Scientist: Which surface does this minibinder cover on its target, the Hpt domain-containing protein of Pelagicoccus enzymogenes?

The target sequence is: MKDSSRHELKLFAAESLLSRLMDDEELMRKVLQACLQDLSRNFELLKSSVEAGDESTAGKVAHTLKGSAKNADLRALAAIALEIEEGLKAGDRVGVERRLEDLSTVVRDSIREVERYLTGI

The starting binder is: SEEELIRRIENTAERIEETYEEIQESIEEIEDAGDGASPTQYIYLIALIKSYAYAPLKLARLIERLLNGDDGDDDDDDEEIMALLRR

Predicted starting complex, target first:
């Protein structure tokens, strides 16, 4: 039994993103500002698509949310979005709905961390 | 020290190669998303491309410092060059 593989993912790996952008803080701020505009919209679209049973739209939105989160180094969000994308492909509606509750919390917390970084607090 | 400068040159060269690969991956992610691609994905790609364009200048400056035996001086001109590239 391997309990040591459970690892808490970072909400926001800011130093990693800055390194990928070669320490250009202005470019990093532009990426993060765009990410803030996208996250709530895509989460709500994902949630409504799953509730409507529109698995094709839900899969596409989950894939986009994962990509946006990866680009901004929002690692916990990206991991949950991947699980939802895979659950949709497997037809695991109950698992997807459960993950959506976790995603709601992580989206809120990720937005808060990004906003904190942008304001310098 | 000369060893530290060589290490910085190697790290910068590695980042350039990794950034090129990340640009390719970002393009693929946007293509996979199709008309569902988000503004964040496009802005991230632009940021990678701008970072990639600046990196050869940074590498060249490190090599010039090595050639001239200048292993310790910081030079803030990099910030001015970065500002010009962001325009």
């Amino acid at each position: 039994m391997k309990d040591s593989s459970r690892h808490e993912l970072k909400l926001f790996a800011a130093e990693s993103l800055l390194s990928r952008l070669m320490d250009d803080e202005e470019l990093m701020r532009k990426v993060l500002q765009a990410c803030l505009q996208d996250l709530s919209r895509n989460f709500e679209l994902l949630k409504s698509s799953v509730e409507a049973g529109d698995e094709s739209t839900a899969g596409k939105v989950a894939h986009t949310l994962k990509g946006s989160a990866k680009n901004a180094d929002l690692r916990a969000l990206a991991a949950i979005a991947l699980e939802i994308e895979e659950g949709l492909k497997a037809g695991d509606r109950v698992g997807v709905e459960r993950r959506l509750e976790d995603l709601s919390t992580v989206v809120r917390d990720s937005i808060r961390e990004v906003e904190r970084y942008l304001t310098g607090i | 020290s000369e060893e530290e400068l060589i290490r910085r040159i190697e790290n910068t060269a590695e980042r350039i190669e990794e950034t090129y690969e990340e640009i390719q991956e970002s393009i693929e992610e946007i293509e996979d998303a199709g008309d569902g691609a988000s503004p964040t994905q496009y802005i991230y790609l632009i940021a990678l491309i701008k970072s990639y364009a600046y990196a050869p200048l940074k590498l060249a400056r490190l090599i010039e410092r090595l050639l001239n035996g200048d292993d310790g001086d910081d030079d803030d001109d990099d910030e001015e060059i970065m500002a010009l590239l962001r325009r």

Colleague: A mostly helical face and an adjoining loop. All structures and outcomes here come from prediction, not measurement, so real binding may differ.

Scientist: Round one changes tyrosine 52 to tryptophan in the binder's second helix. What happens?

Colleague: The starting design has no reliable placement, so Tyr52 has no assignable contacts. The substitution is neutral by the score, and placement stays uncertain. The start remains the parent, the best design so far.

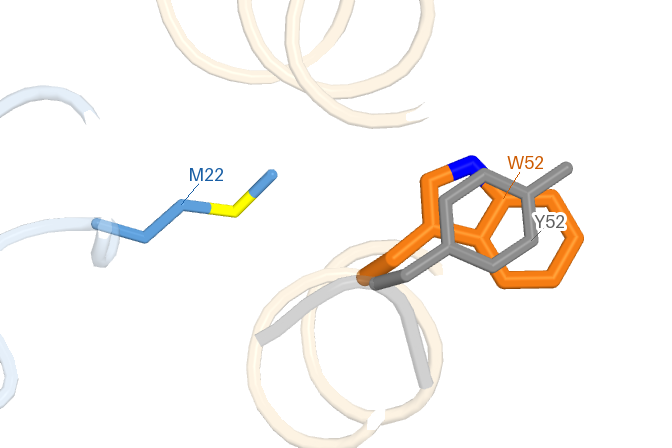
Tyrosine 52 to tryptophan near target Met22, with the old side chain gray, the new orange and target residues blue. Throughout, dashed lines are the polar contacts of just the one model drawn; the text counts only contacts that most of the models share.

Scientist: And proline 39 to leucine, early in that helix?

Colleague: Pro39 likewise has no assignable contacts. This comes out far ahead in the prediction and becomes the parent. Leu39 rests against target Ala34 and Gln37, and its backbone hydrogen-bonds to Asp38. Leucine's backbone NH, which proline lacks, may help in this setting.

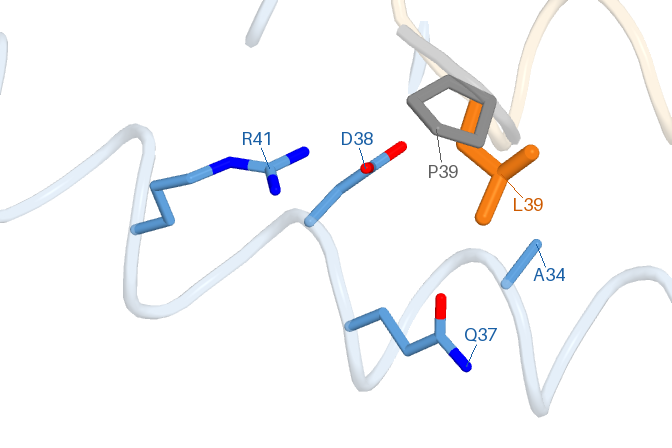
Proline 39 to leucine, with target Ala34, Gln37 and Asp38.

Scientist: What about tyrosine 44 to isoleucine with isoleucine 81 to valine?

Colleague: Tyr44 hydrogen-bonds to target Arg20 and contacts Val31 and Asn71; Ile81, in helix three, has no stable partner. The pair is computed to be unfavorable. Ile44 only grazes the target and the binder shifts, perhaps for want of tyrosine's reach and hydroxyl.

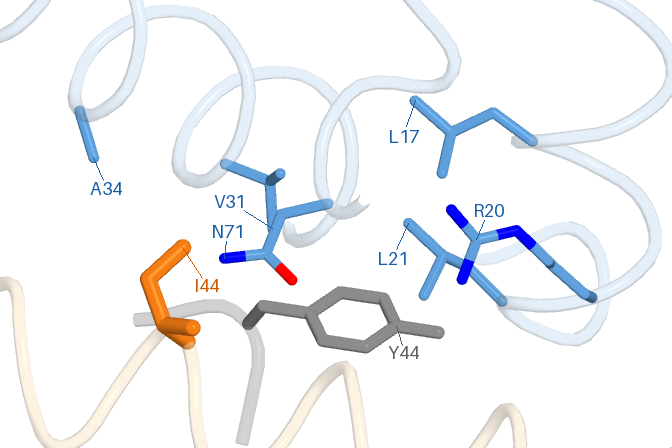
Tyrosine 44 to isoleucine, with target Arg20, Val31 and Asn71.

Scientist: Aspartate 77 to methionine?

Colleague: Asp77, in helix three, makes no lasting target contact. The prediction is essentially unchanged, so the parent stays. Methionine finds no partner either.

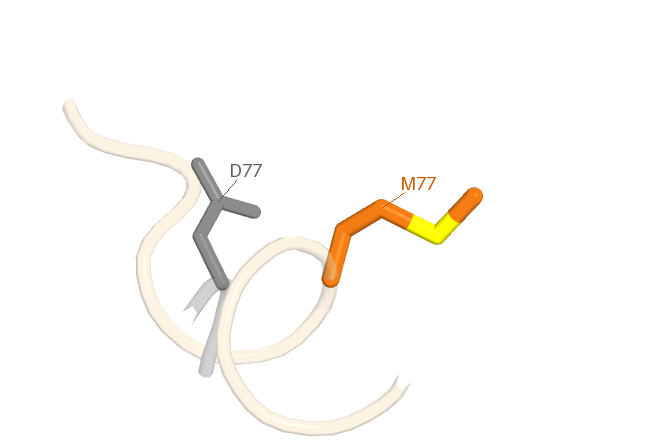
Aspartate 77 to methionine, with no target residue nearby.

Scientist: Threonine 40 to glutamate?

Colleague: Thr40, in helix two, hydrogen-bonds to target Asp38 and the backbone of Ala34 and Cys35. The substitution is predicted to diminish binding sharply. No reliable placement remains; a longer, negative side chain probably fits poorly beside that aspartate.

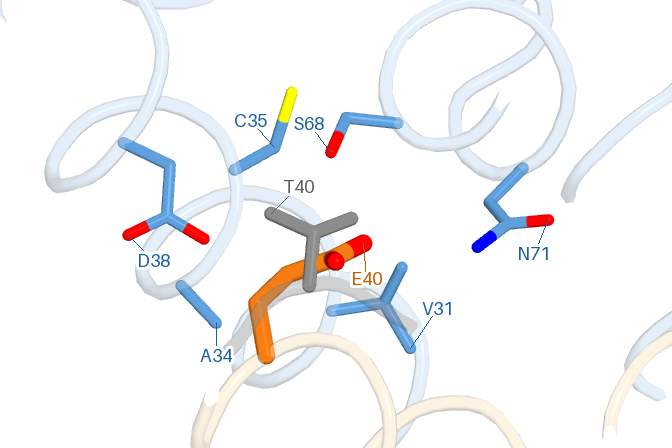
Threonine 40 to glutamate, with target Ala34, Cys35 and Asp38.

Scientist: Leucine 39 to methionine, serine 51 to arginine and alanine 55 to leucine?

Colleague: Along helix two, Leu39 touches target Ala34 and Gln37, Ser51 bonds to Leu21's backbone, and Ala55 touches Met22. The set is far inferior by the score. Met39 loses target Gln37, Leu55 loses Met22, and Arg51 bonds to Arg20's backbone while binder Arg15 loses its contacts. Crowding is plausible, but no substitution is isolated.

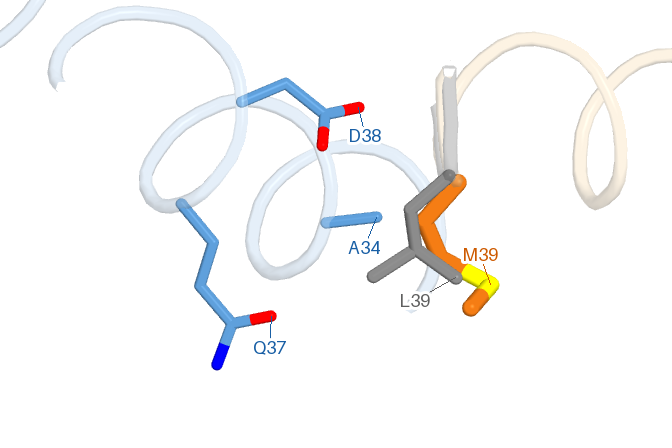
Leucine 39 to methionine, with target Ala34, Gln37 and Asp38.

Scientist: Alanine 33 to serine, glutamine 41 to asparagine and leucine 85 to tyrosine?

Colleague: Ala33 brushes target Thr64, Gln41 skims that same helix, and Leu85 has no stable partner. This comes out behind in the prediction. The new residues make little contact, and binder Lys58 loses its bond to target Met22's backbone. The cause is unclear.

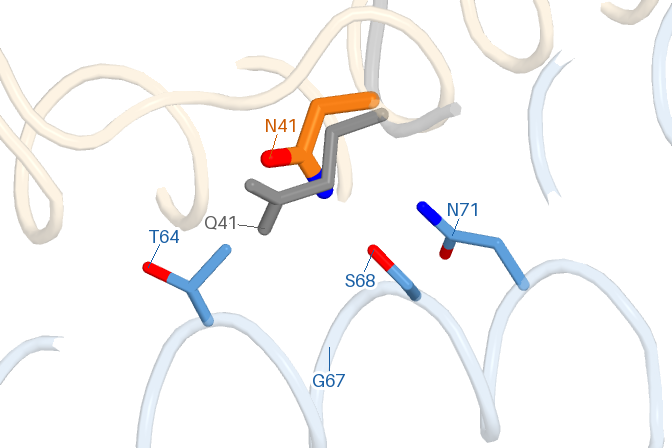
Glutamine 41 to asparagine, with target Thr64, Gly67, Ser68 and Asn71.

Scientist: Arginine 15 to lysine with serine 51 to threonine?

Colleague: Arg15, in helix one, bonds to the target backbone at Arg20, and Ser51 at Leu21. The pair is predicted to boost binding and is carried forward. Lys15 hydrogen-bonds to target Ser19, while Thr51 nestles against Leu21 and Met22. Threonine's extra methyl may suit that nonpolar patch, though either substitution could be responsible.

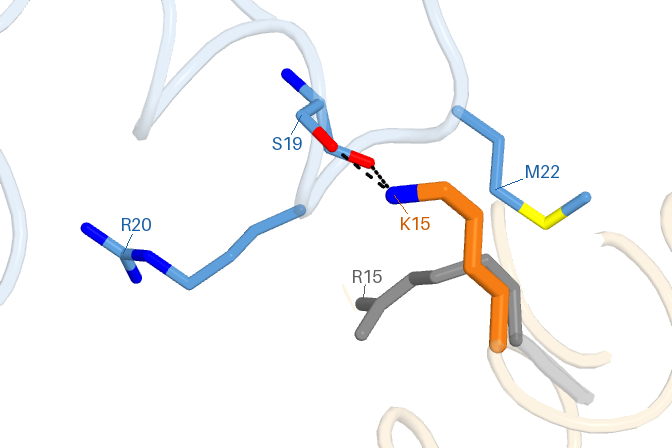
Arginine 15 to lysine, with target Ser19, Arg20 and Met22.

Scientist: Leucine 48 to alanine?

Colleague: Leu48, in helix two, only grazes target Arg20 and Leu21. The substitution is computed to be strongly unfavorable, and the binder's placement becomes uncertain. Such light contacts don't explain that; leucine may support the binder's own fold.

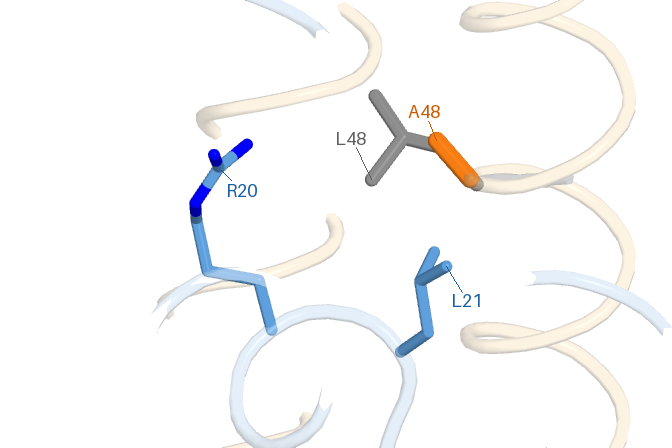
Leucine 48 to alanine, overlaid on the parent's pose, with target Arg20 and Leu21.

Scientist: Round ten combines glutamate 22 to glutamine, threonine 40 to valine and threonine 51 to valine. How does it fare?

Colleague: Binder Glu22 brushes target Arg20, Thr40 has its hydrogen bonds, and Thr51 covers the nonpolar patch. The variant comes out far behind in the prediction. Gln22 leans on target Arg20 and both valines keep their packing, but Val40 cannot form side-chain hydrogen bonds. That missing hydroxyl is the likeliest cause, though it isn't isolated.

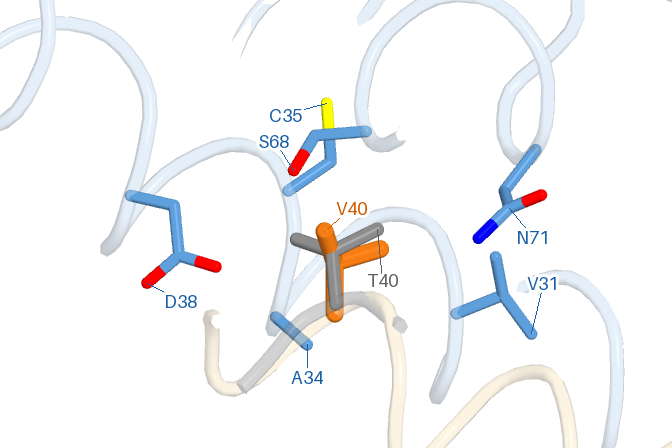
Threonine 40 to valine, with target Ala34, Cys35, Asp38 and Ser68.

Scientist: Glycine 36 to threonine, isoleucine 43 to valine and methionine 82 to arginine?

Colleague: Gly36, in a loop, bonds through its backbone to target Thr64. Ile43 contacts target Lys30, Val31 and Ala34, and Met82 grazes Asp24. The trio is superior by the score and becomes the parent. Thr36 adds a bond to target Thr64 and touches Lys60, while Val43 keeps the same partners. Arg82 forms a salt bridge with target Asp24 and bonds to Met22's backbone. The added polar contacts plausibly share the credit.

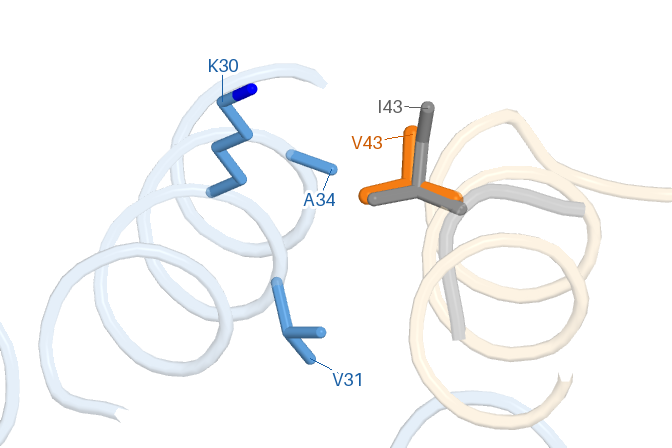
Isoleucine 43 to valine, with target Lys30, Val31 and Ala34.

Scientist: Threonine 12 to tryptophan with lysine 15 to glutamine?

Colleague: Thr12 skims target Met22, and Lys15 bonds to Ser19's backbone. Together they are predicted to diminish binding. Both new residues contact target Met22, but the Ser19 bond disappears, as does binder Arg82's bond to Met22. Those losses may outweigh the added packing.

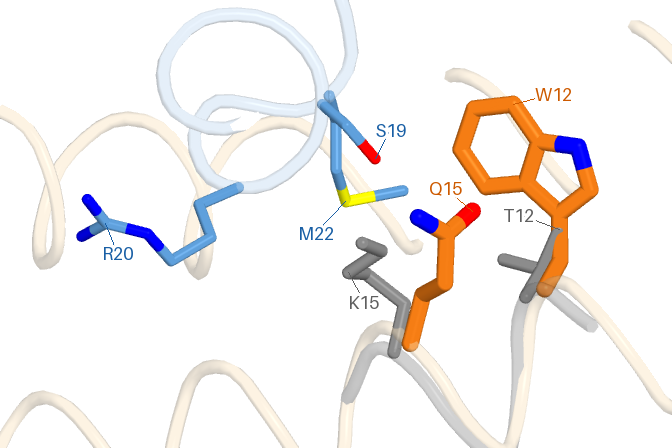
Lysine 15 to glutamine and threonine 12 to tryptophan, with target Ser19, Arg20 and Met22.

Scientist: Valine 43 to isoleucine with arginine 82 to glutamate?

Colleague: Val43 sits against target Lys30, Val31 and Ala34, and Arg82 pairs with Asp24. This is inferior by the score. Ile43 keeps those partners, whereas Glu82 puts negative charge beside target Asp24, so repulsion is the likelier explanation.

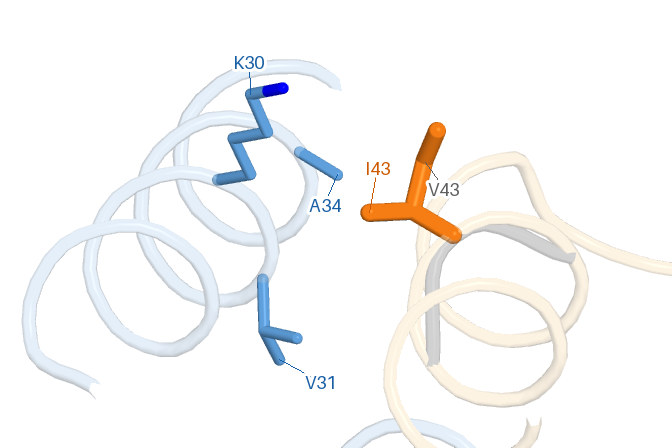
Valine 43 to isoleucine, with target Lys30, Val31 and Ala34.

Scientist: Glutamate 29 to isoleucine with alanine 55 to glycine?

Colleague: Glu29, in helix one, hydrogen-bonds to target His63, and Ala55 touches Met22. The combination is computed to be unfavorable. Ile29 loses the bond and Gly55 scarcely reaches the target. Either loss could matter, as could glycine's tendency to loosen helices.

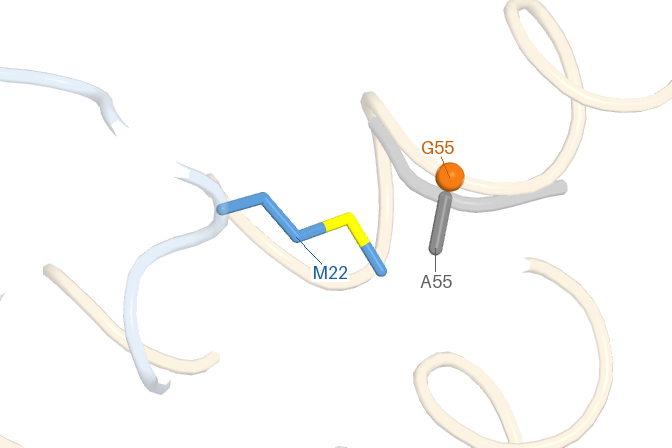
Alanine 55 to glycine, with target Met22.

Scientist: Glutamate 22 to leucine with tyrosine 54 to phenylalanine?

Colleague: Binder Glu22 lightly touches target Arg20, and Tyr54 lies against target Met22. This comes out ahead in the prediction and is kept. Leu22 packs against target Arg20, perhaps along its nonpolar stem, while Phe54 retains the methionine contact. Binder Lys15 also regains a bond to target Ser19. Neither substitution can take sole credit.

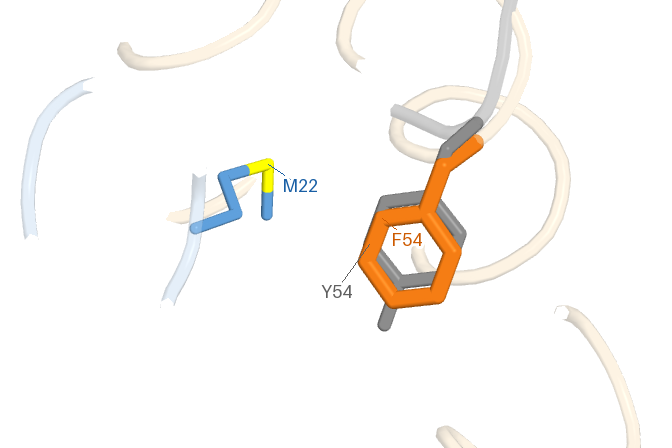
Tyrosine 54 to phenylalanine, with target Met22.

Scientist: Aspartate 35 to glycine, threonine 36 to glycine and leucine 39 to proline?

Colleague: Asp35 has no stable partner, Thr36 contacts target Lys60 and Thr64, and Leu39 meets Ala34, Gln37 and Asp38. The result is about level by the score, so the parent stays. Gly36 keeps the backbone bond, and Pro39 rests on target Asp38. Proline is tolerated here, possibly because contacts gained since round two now hold the binder in place.

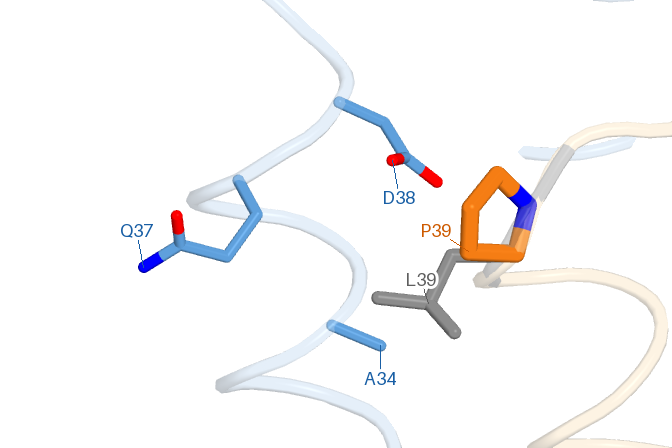
Leucine 39 to proline, with target Ala34, Gln37 and Asp38.

Scientist: Threonine 36 to tryptophan with alanine 37 to asparagine?

Colleague: Thr36 bonds to target Thr64, which Ala37 just brushes. The pair is computed to be roughly neutral and isn't kept. Trp36 spreads over target Leu45, Thr57, Lys60 and Val61, and Asn37 finds no partner. The extra packing may merely offset threonine's lost hydrogen bond.

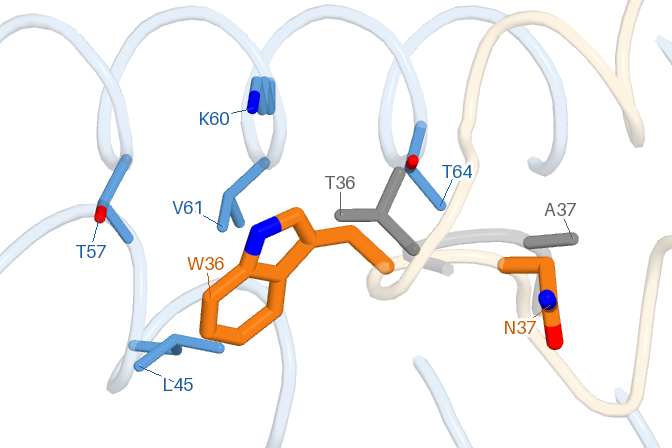
Threonine 36 to tryptophan and alanine 37 to asparagine, with target Leu45, Thr57, Lys60, Val61 and Thr64.

Scientist: Which design is best overall?

Colleague: The one from round fifteen, far ahead of the start and with a confidently predicted interface. It carries Lys15, Leu22, Thr36, Leu39, Val43, Thr51, Phe54 and Arg82.

Its sequence is: SEEELIRRIENTAEKIEETYELIQESIEEIEDAGDTASLTQYVYLIALIKTYAFAPLKLARLIERLLNGDDGDDDDDDEEIRALLRR

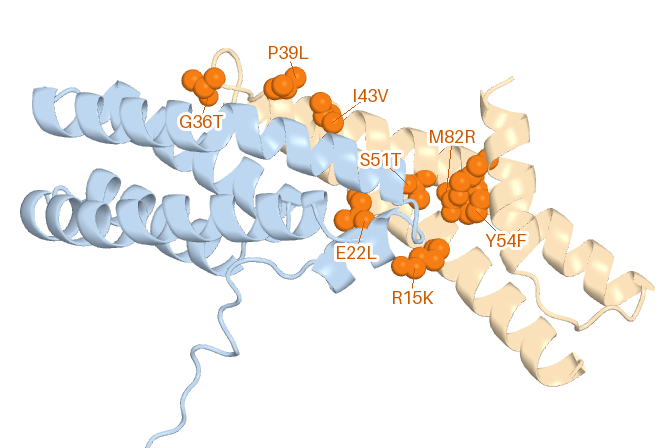
The final complex, with the target pale blue, the binder pale orange and side chains that differ from the start as orange spheres.

Scientist: So what does this target want from a binder?

Colleague: The predictions favor an interface built on the binder's second helix: a small hydroxyl-bearing Thr40 beside target Asp38, Tyr44 reaching Arg20, and leucine retained at 48. Leu39 helps the starting design but appears replaceable later. Around target Met22, they favor packing from binder Thr51, Phe54 and Ala55. At the edges, they favor Lys15 bonding to target Ser19, nonpolar Leu22 against Arg20, and positive Arg82 beside Asp24, although these preferences all come from grouped substitutions.

They argue against glutamate at binder position 40 and against shrinking 44 or 48. Less certainly, they disfavor removing the hydroxyl at 40, bulky residues at 51 and 55 together, and negative charge at 82.